An arginine stands out on one helix of Rpo11, a DNA-directed RNA polymerase subunit from the TACK group of archaea. Its charged tip can pair with acids, while its hydrocarbon stem borders a long, leucine-rich surface. Our starting point is a 92-residue minibinder directed at this site. All structures and binding outcomes here are computed, and none has been measured.

Target sequence: MEVELRKLARNEVVIRLAGEDHTLGNLIAKMALRHPNVKMAAYTIEHPLNGSPVIRIITDGRKDSIVVLREVLSEARSLSLQLLKVLESRVKALKVEGSNV

Starting binder: SEEEEELEELEKGLKYLQRKLKKFIIAINIIAMAIIEELAEEAEEEDEEAEEEDEEAKAEEEEDKALMEEIVEDINEFQEEVEEEEEEEEEN

The two are predicted to dock like this:
């Protein structure tokens, strides 16, 4: 996966994800919409046949757009790690129940 | 028995979700590395124009370096875990 970041303005940043599918781009855009400084986040494909996913984020301009994006990804990482820990615990519990039966 | 089959189906589904989540965390970490590198480049350009140094700015740079190291470790760890899980499926 290759990442290109392009800051278009204080309130606008674009992320190109080369080599990734639509699921990641859509999920990142939805996570960005959760941030209070984000006004719009959209996921698009430049070209239907061979274009890379592009995520465009427009903020309210109260913070630099790159700083807002950093906060979005930090939150997404934290939540994903917490969820991963829960999933690992549930899988482990299933193995213990199987051993006891 | 139906109970054993239901547990096996649930376990397969949870492992699938777990693998997808690890791949998502890897992708988030790669993007975060690119952001930290971009912010570091911007700080260098600003320091050349501004002669005043700020102890808060230096502390933020040290925190970013420590975060970068943690992110790289997470990427390597999760990539190894995903590869091991895919190899186990092929052996079945």
């Amino acid at each position: 996966m290759e990442v290109e970041l392009r800051k278009l303005a204080r309130n606008e940043v674009v992320i190109r994800l080369a080599g990734e599918d639509h699921t990641l781009g859509n999920l990142i855009a939805k996570m960005a919409l959760r941030h209070p400084n984000v006004k719009m986040a959209a996921y698009t494909i430049e070209h239907p046949l061979n274009g890379s996913p592009v995520i465009r984020i427009i903020t309210d301009g109260r913070k630099d757009s790159i700083v807002v994006l950093r906060e979005v990804l930090s939150e997404a990482r934290s939540l994903s790690l917490q969820l991963l820990k829960v999933l690992e615990s549930r899988v482990k519990a299933l193995k213990v129940e199987g051993s006891n039966v | 028995s139906e109970e054993e089959e239901e547990l096996e189906e649930l376990e397969k589904g949870l492992k699938y979700l777990q693998r997808k989540l690890k791949k998502f965390i890897i992708a988030i970490n790669i993007i975060a590395m690119a952001i930290i590198e971009e912010l570091a480049e911007e700080a260098e350009e600003e320091d050349e124009e501004a002669e005043e140094e700020d102890e808060e700015a230096k502390a933020e740079e040290e925190e970013d370096k420590a975060l970068m190291e943690e992110i790289v470790e997470d990427i390597n760890e999760f990539q190894e875990e995903v590869e091991e899980e895919e190899e186990e499926e092929e052996e079945n």

The arginine is the target's Arg77. The binder's first helix lays mostly nonpolar side chains along the site, and its second forms salt bridges with target Arg70 and Arg77. Each design is made from, and compared with, the best sequence so far, called the template.

## Design 1: I25N

The I25N swap is predicted to reduce binding relative to the template. Binder Ile25, on the first helix, rests against target Ser80, Leu81 and Leu84. With asparagine, the binder cannot be placed reliably, so its new contacts are unknown. A polar amide probably suits these leucines poorly, since they cannot replace its hydrogen bonds to water. Ile25 stays.

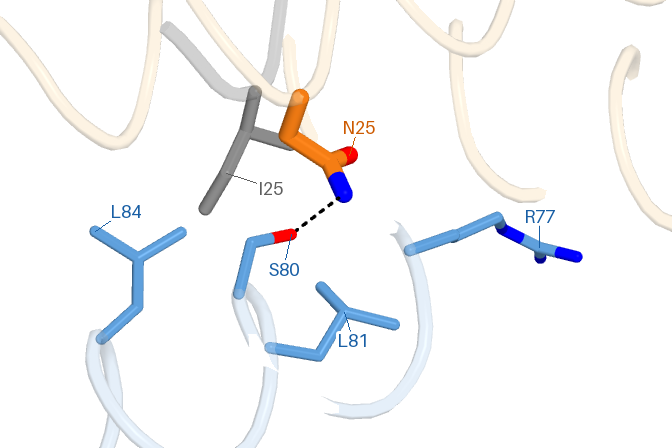
I25N is shown with the old side chain in gray, the new one in orange, and target Arg77, Ser80, Leu81 and Leu84 in blue. These views use one predicted model apiece and draw its polar contacts as dashes; the description keeps to bonds found in a majority of the models.

## Design 2: L21W

With L21W, the modelled hold on the target is neither tighter nor looser. Binder Leu21, a turn before Ile25, touches target Ser80, Leu83 and Leu84. Tryptophan keeps these partners, reaches target Leu27 and Leu87, and hydrogen-bonds to the Ser80 backbone. There appears to be room for a large nonpolar ring, but added contact need not bring an advantage. The template is unchanged.

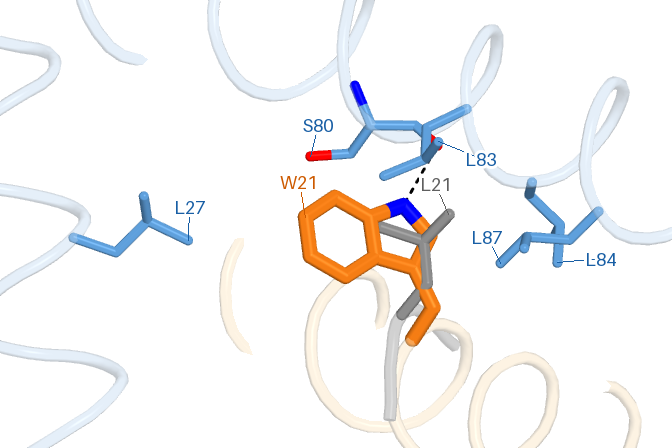
L21W is shown with target Leu27, Ser80, Leu83, Leu84 and Leu87.

## Design 3: D74E

For the D74E variant, the predicted strength of binding grows. Asp74, on the binder's second helix, forms a salt bridge with target Arg77, whereas the longer glutamate only grazes Arg77 and neighbouring Leu81. Binder Glu70 also loses its bridge to Arg77, and binder Ile25 parts from target Leu84. These contacts do not explain the gain. D74E enters the template.

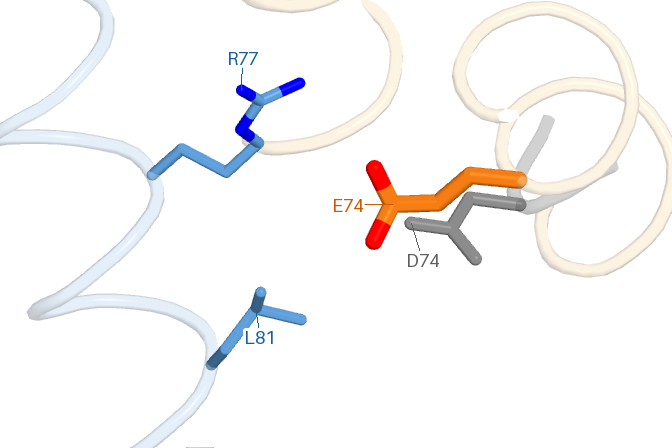
D74E is shown with target Arg77 and Leu81.

## Design 4: K22L

When K22L is introduced, computed binding worsens sharply. Lys22, on the binder's first helix, lies against target Leu84, and the variant yields no dependable arrangement of the complex. Leucine might seem a natural partner for another leucine, but lysine offers both a nonpolar stem and a water-loving tip, a combination that may matter here. Lys22 is retained.

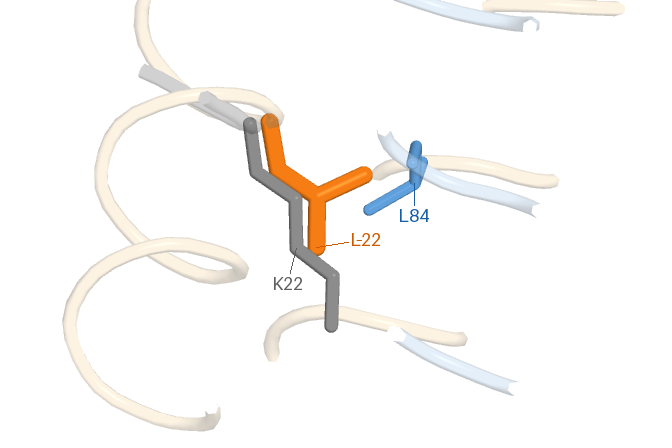
K22L is shown with target Leu84.

## Design 5: L14V/I28V

The prediction for L14V/I28V places it about level with the template. Both swaps shorten side chains on the binder's first helix. Position 14 keeps target Val91 and trades Arg90 for Leu87, while position 28 keeps target Leu73 but loses Ala76 and Arg77.

Elsewhere, binder Glu11 and Glu70 gain salt bridges to target Lys95 and Arg77, respectively, and binder Lys15 leaves target Val91 and Lys95. Gains may offset losses, but the two swaps cannot be judged separately. Neither is kept.

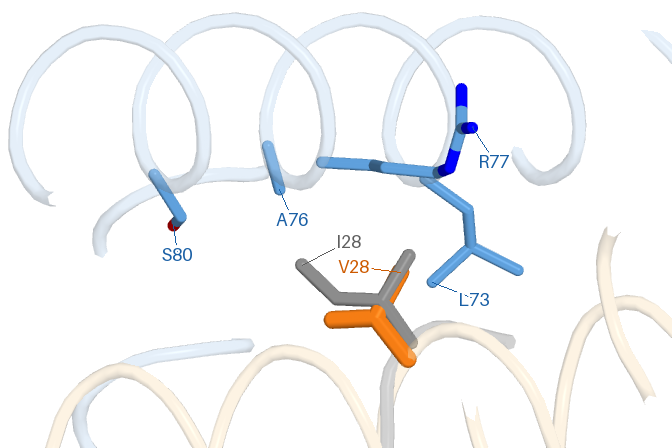
The binder's I28V swap is shown with target Leu73, Ala76, Arg77 and Ser80.

## Design 6: I71L

I71L is expected to strengthen the complex. Ile71, on the binder's second helix, has no consistent contact with the target, but leucine settles against target Arg77. Binder Glu70 regains its bridge to that arginine, and binder Gln18 and Ile25 pick up target Glu88 and Leu84, respectively. Leucine branches one carbon farther from the backbone than isoleucine, a shape that plausibly fits the arginine's stem better. The template now carries I71L/D74E.

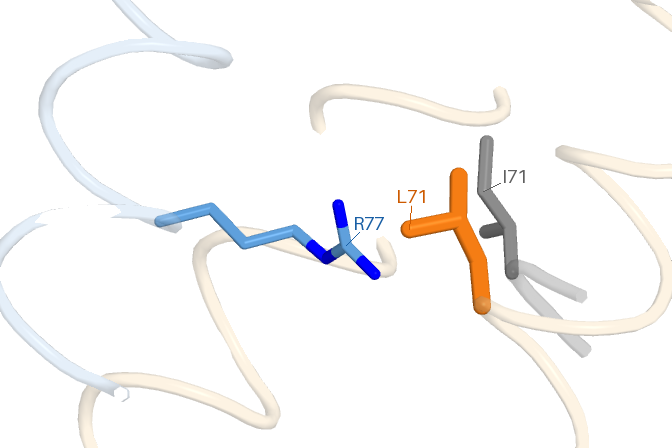
I71L is shown with target Arg77.

## Design 7: L71R

Relative to the new template, L71R greatly reduces predicted binding. Where binder Leu71 offered target Arg77 a nonpolar surface, there is now a second positive charge. Binder Ile25 and Ile35 also lose target Leu84 and Leu73, respectively, although binder Leu14 gains target Arg90. Repulsion combined with lost packing is the likely cause. Leu71 remains.

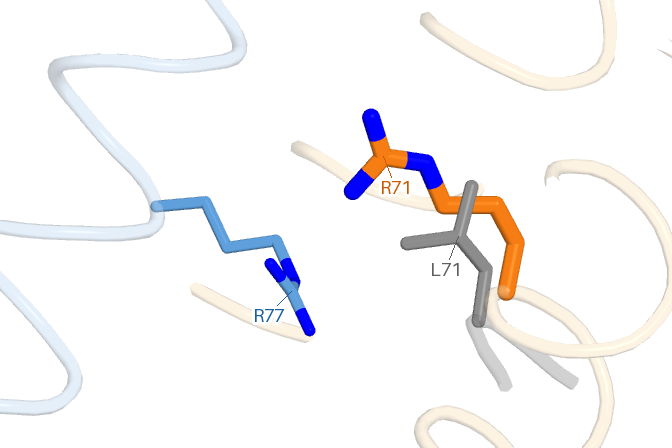
L71R is shown with target Arg77.

## Design 8: I36W

The I36W swap loosens the binder's modelled hold. Ile36, on the first helix, only brushes target Arg70, and tryptophan finds no steady partner on the target. The adjacent binder Ile35 loses target Leu73, while binder Glu42 moves away from the like charge of target Asp64. The bulky ring may disturb its neighbour's packing, though the evidence is indirect. The swap is dropped.

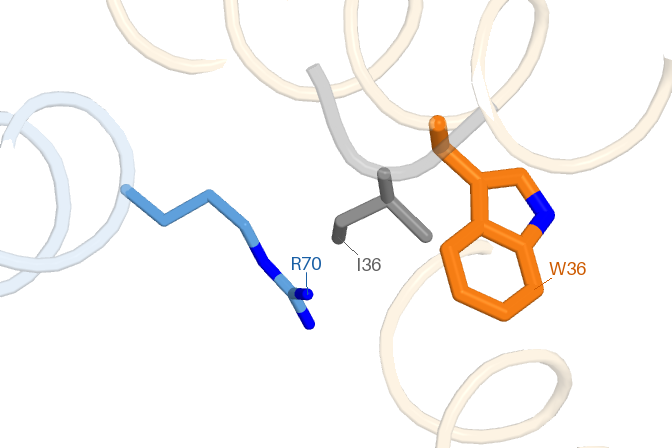
I36W is shown with target Arg70.

## Design 9: E74Q

In the E74Q variant, computed binding persists at about the same strength. In the current template, binder Glu74 forms a salt bridge with target Arg77. Glutamine replaces this with a hydrogen bond, and binder Asn29 adds another to the same arginine. Meanwhile, binder Phe24 loses target Ile28, and the binder's own Ile28 loses target Leu73.

Since glutamine matches glutamate and glutamate outperforms aspartate, reach may matter more than charge at this position. The template keeps Glu74.

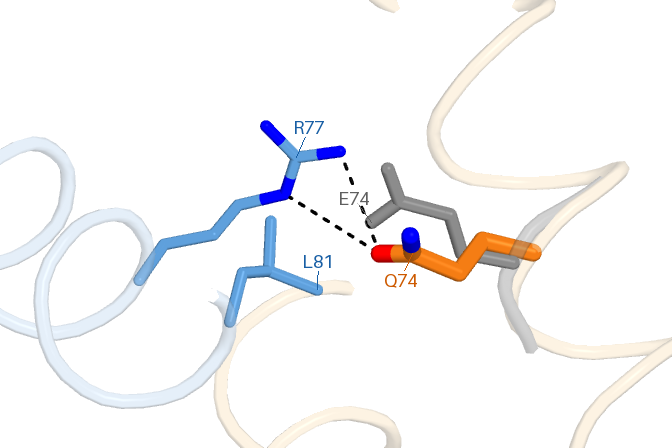
E74Q is shown with target Arg77 and Leu81.

## Design 10: Q18E

With Q18E in place, predicted binding holds roughly steady. Gln18, on the binder's first helix, lies against target Glu88. Glutamate keeps that contact and adds target Leu84, but brings two negative charges together. The extra packing may balance the repulsion, or water may screen the charges. Gln18 stays.

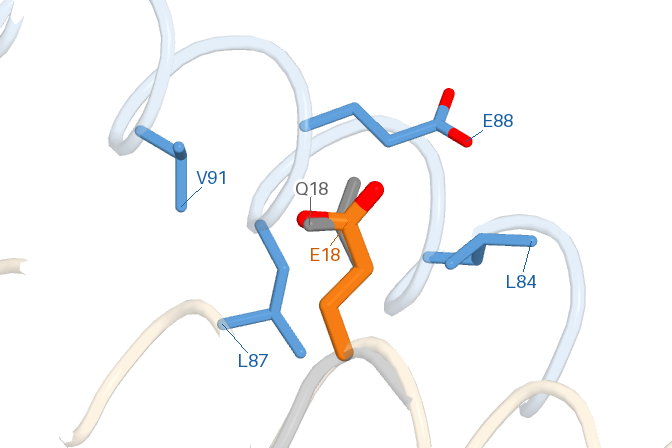
Q18E is shown with target Leu84, Leu87, Glu88 and Val91.

## Design 11: L21H

The L21H variant falls far below the template in predicted binding. Binder Leu21 sits against target Ser80, Leu83 and Leu84, but histidine gives no trustworthy bound structure. Bulk alone is an unlikely cause, because the larger tryptophan is tolerated in design 2. More probably, the polar imidazole ring is a poor match for this largely nonpolar patch. Leu21 is retained.

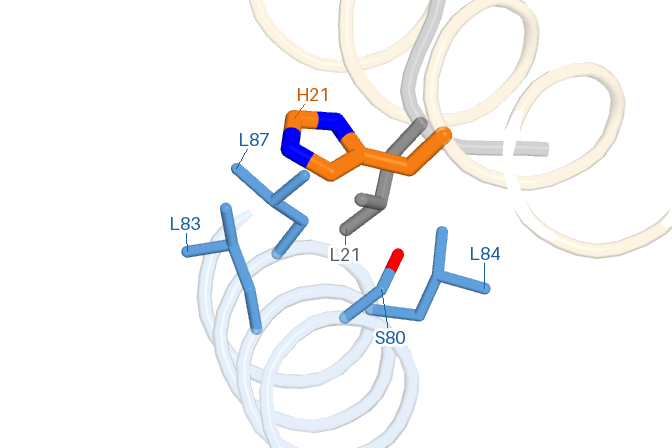
L21H is shown with target Ser80, Leu83, Leu84 and Leu87.

## Design 12: K15D/I25F

K15D/I25F is expected to weaken the complex severely. On the template's first helix, Lys15 touches target Val91 near the like charge of target Lys95, and Ile25 meets target Ser80, Leu81 and Leu84. The variant's placement is too uncertain to assign contacts. A rigid phenyl ring may crowd the interface, while aspartate shortens the packing surface and tends to destabilize helices. Either swap or both could be responsible, and neither is carried forward.

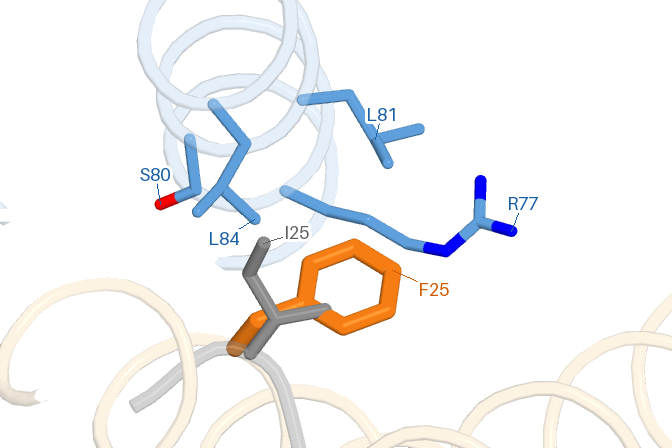
I25F is shown with target Arg77, Ser80, Leu81 and Leu84.

## Design 13: L14M

The L14M swap does essentially nothing to predicted binding. Binder Leu14 touches target Val91 near one end of the interface, and the more flexible methionine reaches target Arg90 and Leu94 instead. One nonpolar contact seems about as useful as another here. The template is unchanged.

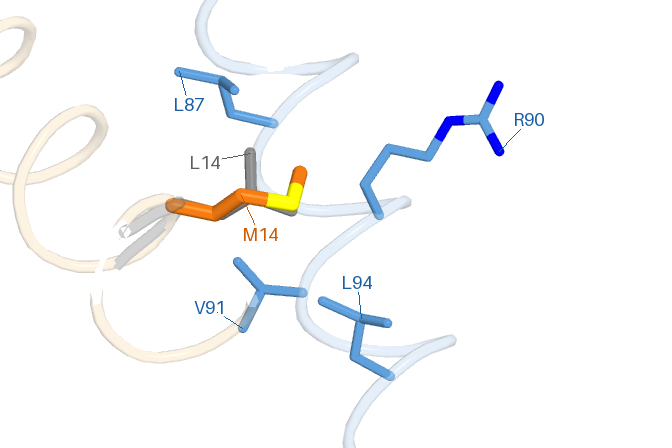
L14M is shown with target Leu87, Arg90, Val91 and Leu94.

## Design 14: I25L

After I25L, the modelled grip on the target is much as before. Leucine keeps target Ser80 and Leu81 while exchanging Leu84 for Arg77, and binder Leu14 gains target Arg90. Set beside I25N, this suggests that position 25 needs nonpolar character more than a particular branching pattern. Ile25 stays.

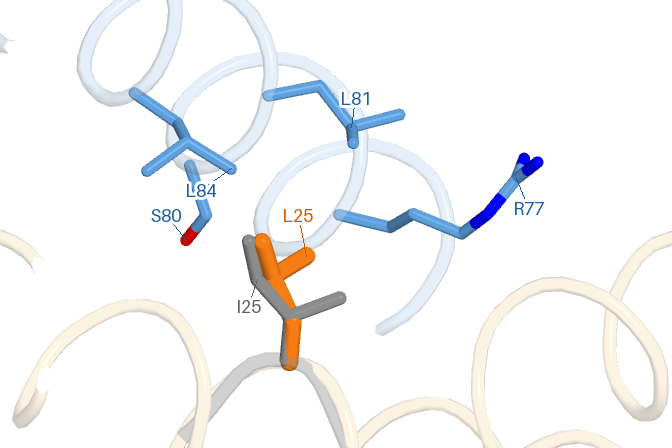
I25L is shown with target Arg77, Ser80, Leu81 and Leu84.

## Design 15: A32L/E42Q

For A32L/E42Q, the computed strength of binding increases. Both positions lie on the binder's first helix. Ala32 scarcely reaches target Leu73, whereas leucine lies against both Leu73 and nearby Arg70. Glu42 sits close to the like charge of target Asp64, whereas neutral glutamine has no consistent target contact. Binder Glu74 also gains target Leu81, and binder Phe24 loses target Ile28.

Filling a gap and removing a repulsion are both plausible benefits, but neither swap is tested alone. They enter the template together.

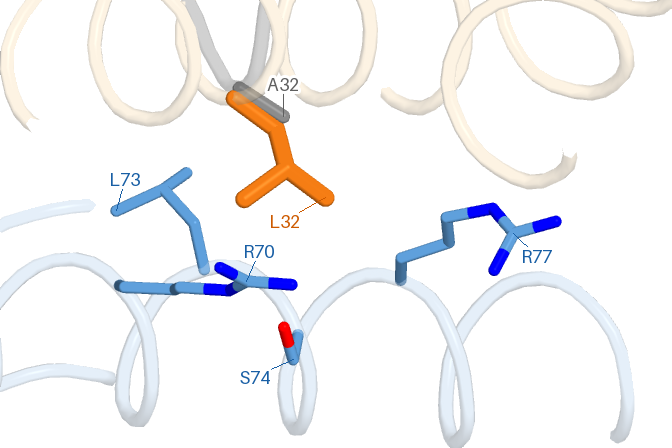
A32L is shown with target Arg70, Leu73, Ser74 and Arg77.

## Design 16: Q18M/I31V

Q18M/I31V is expected to leave the strength of the complex about unchanged. On the binder's first helix, Met18 touches target Leu84, Leu87 and Glu88, just as glutamine does in the template. Shortening binder Ile31 to valine keeps target Leu73 but gives up Met1 and Leu17. Binder Phe24 shifts from target Leu24 to Thr23, and binder Lys15 and Ile28 lose target Val91 and Leu73, respectively. The contacts do not reveal why these losses are tolerated. Neither swap is adopted.

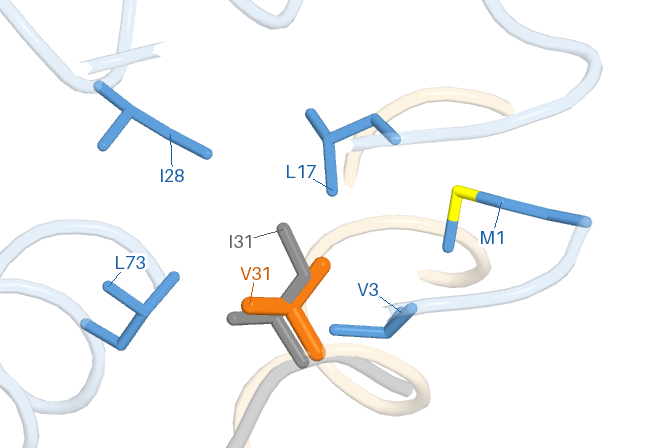
I31V is shown with target Met1, Val3, Leu17, Ile28 and Leu73.

## The resulting binder

The best design is design 15, which carries A32L/E42Q/I71L/D74E. Its predicted binding is far better than that of the starting binder, and its interface is modelled with confidence.

Final binder: SEEEEELEELEKGLKYLQRKLKKFIIAINIILMAIIEELAEQAEEEDEEAEEEDEEAKAEEEEDKALMEELVEEINEFQEEVEEEEEEEEEN

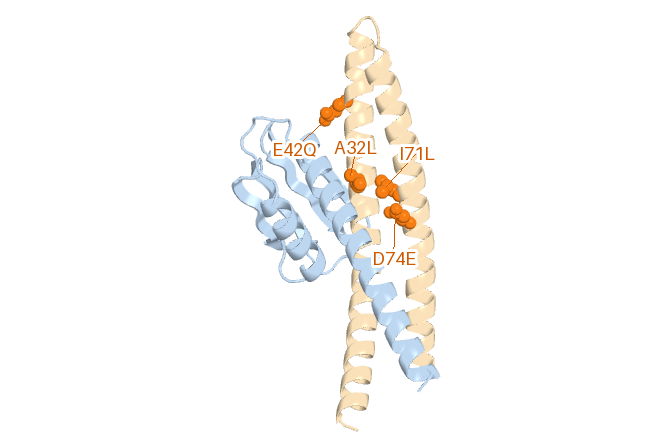
The whole final complex is shown with the target in pale blue, the binder in pale orange, and the A32L/E42Q/I71L/D74E side chains as orange spheres.

## What the target wants

The predictions favor a long nonpolar face on the binder's first helix. At its centre, positions 21 and 25 cover the target's Ser80, Leu81, Leu83 and Leu84. Leucine or tryptophan serves at 21 and isoleucine or leucine at 25, with lysine much preferred to leucine at 22. Binder Phe24, Ile28, Ile31 and Ile35 extend this face across target Leu27, Leu73 and their neighbours. Leucine at 32 and glutamine at 42 are favored as a pair, while positions 14 and 18 accept several side chains.

On the second helix, the predictions favor surrounding target Arg77 with leucine at 71 and a long polar side chain, glutamate or glutamine, at 74. Binder Glu70 and Asp64 bridge to target Arg77 and Arg70, and binder Phe78 covers target Leu81 and Leu84, although these three binder positions are never varied.

The swaps to avoid, by the same predictions, are polar residues such as histidine at 21 or asparagine at 25, a positive charge at 71, tryptophan at 36, and the K15D/I25F combination. Matching the local shape and polarity of this target appears to matter more than simply touching more of it.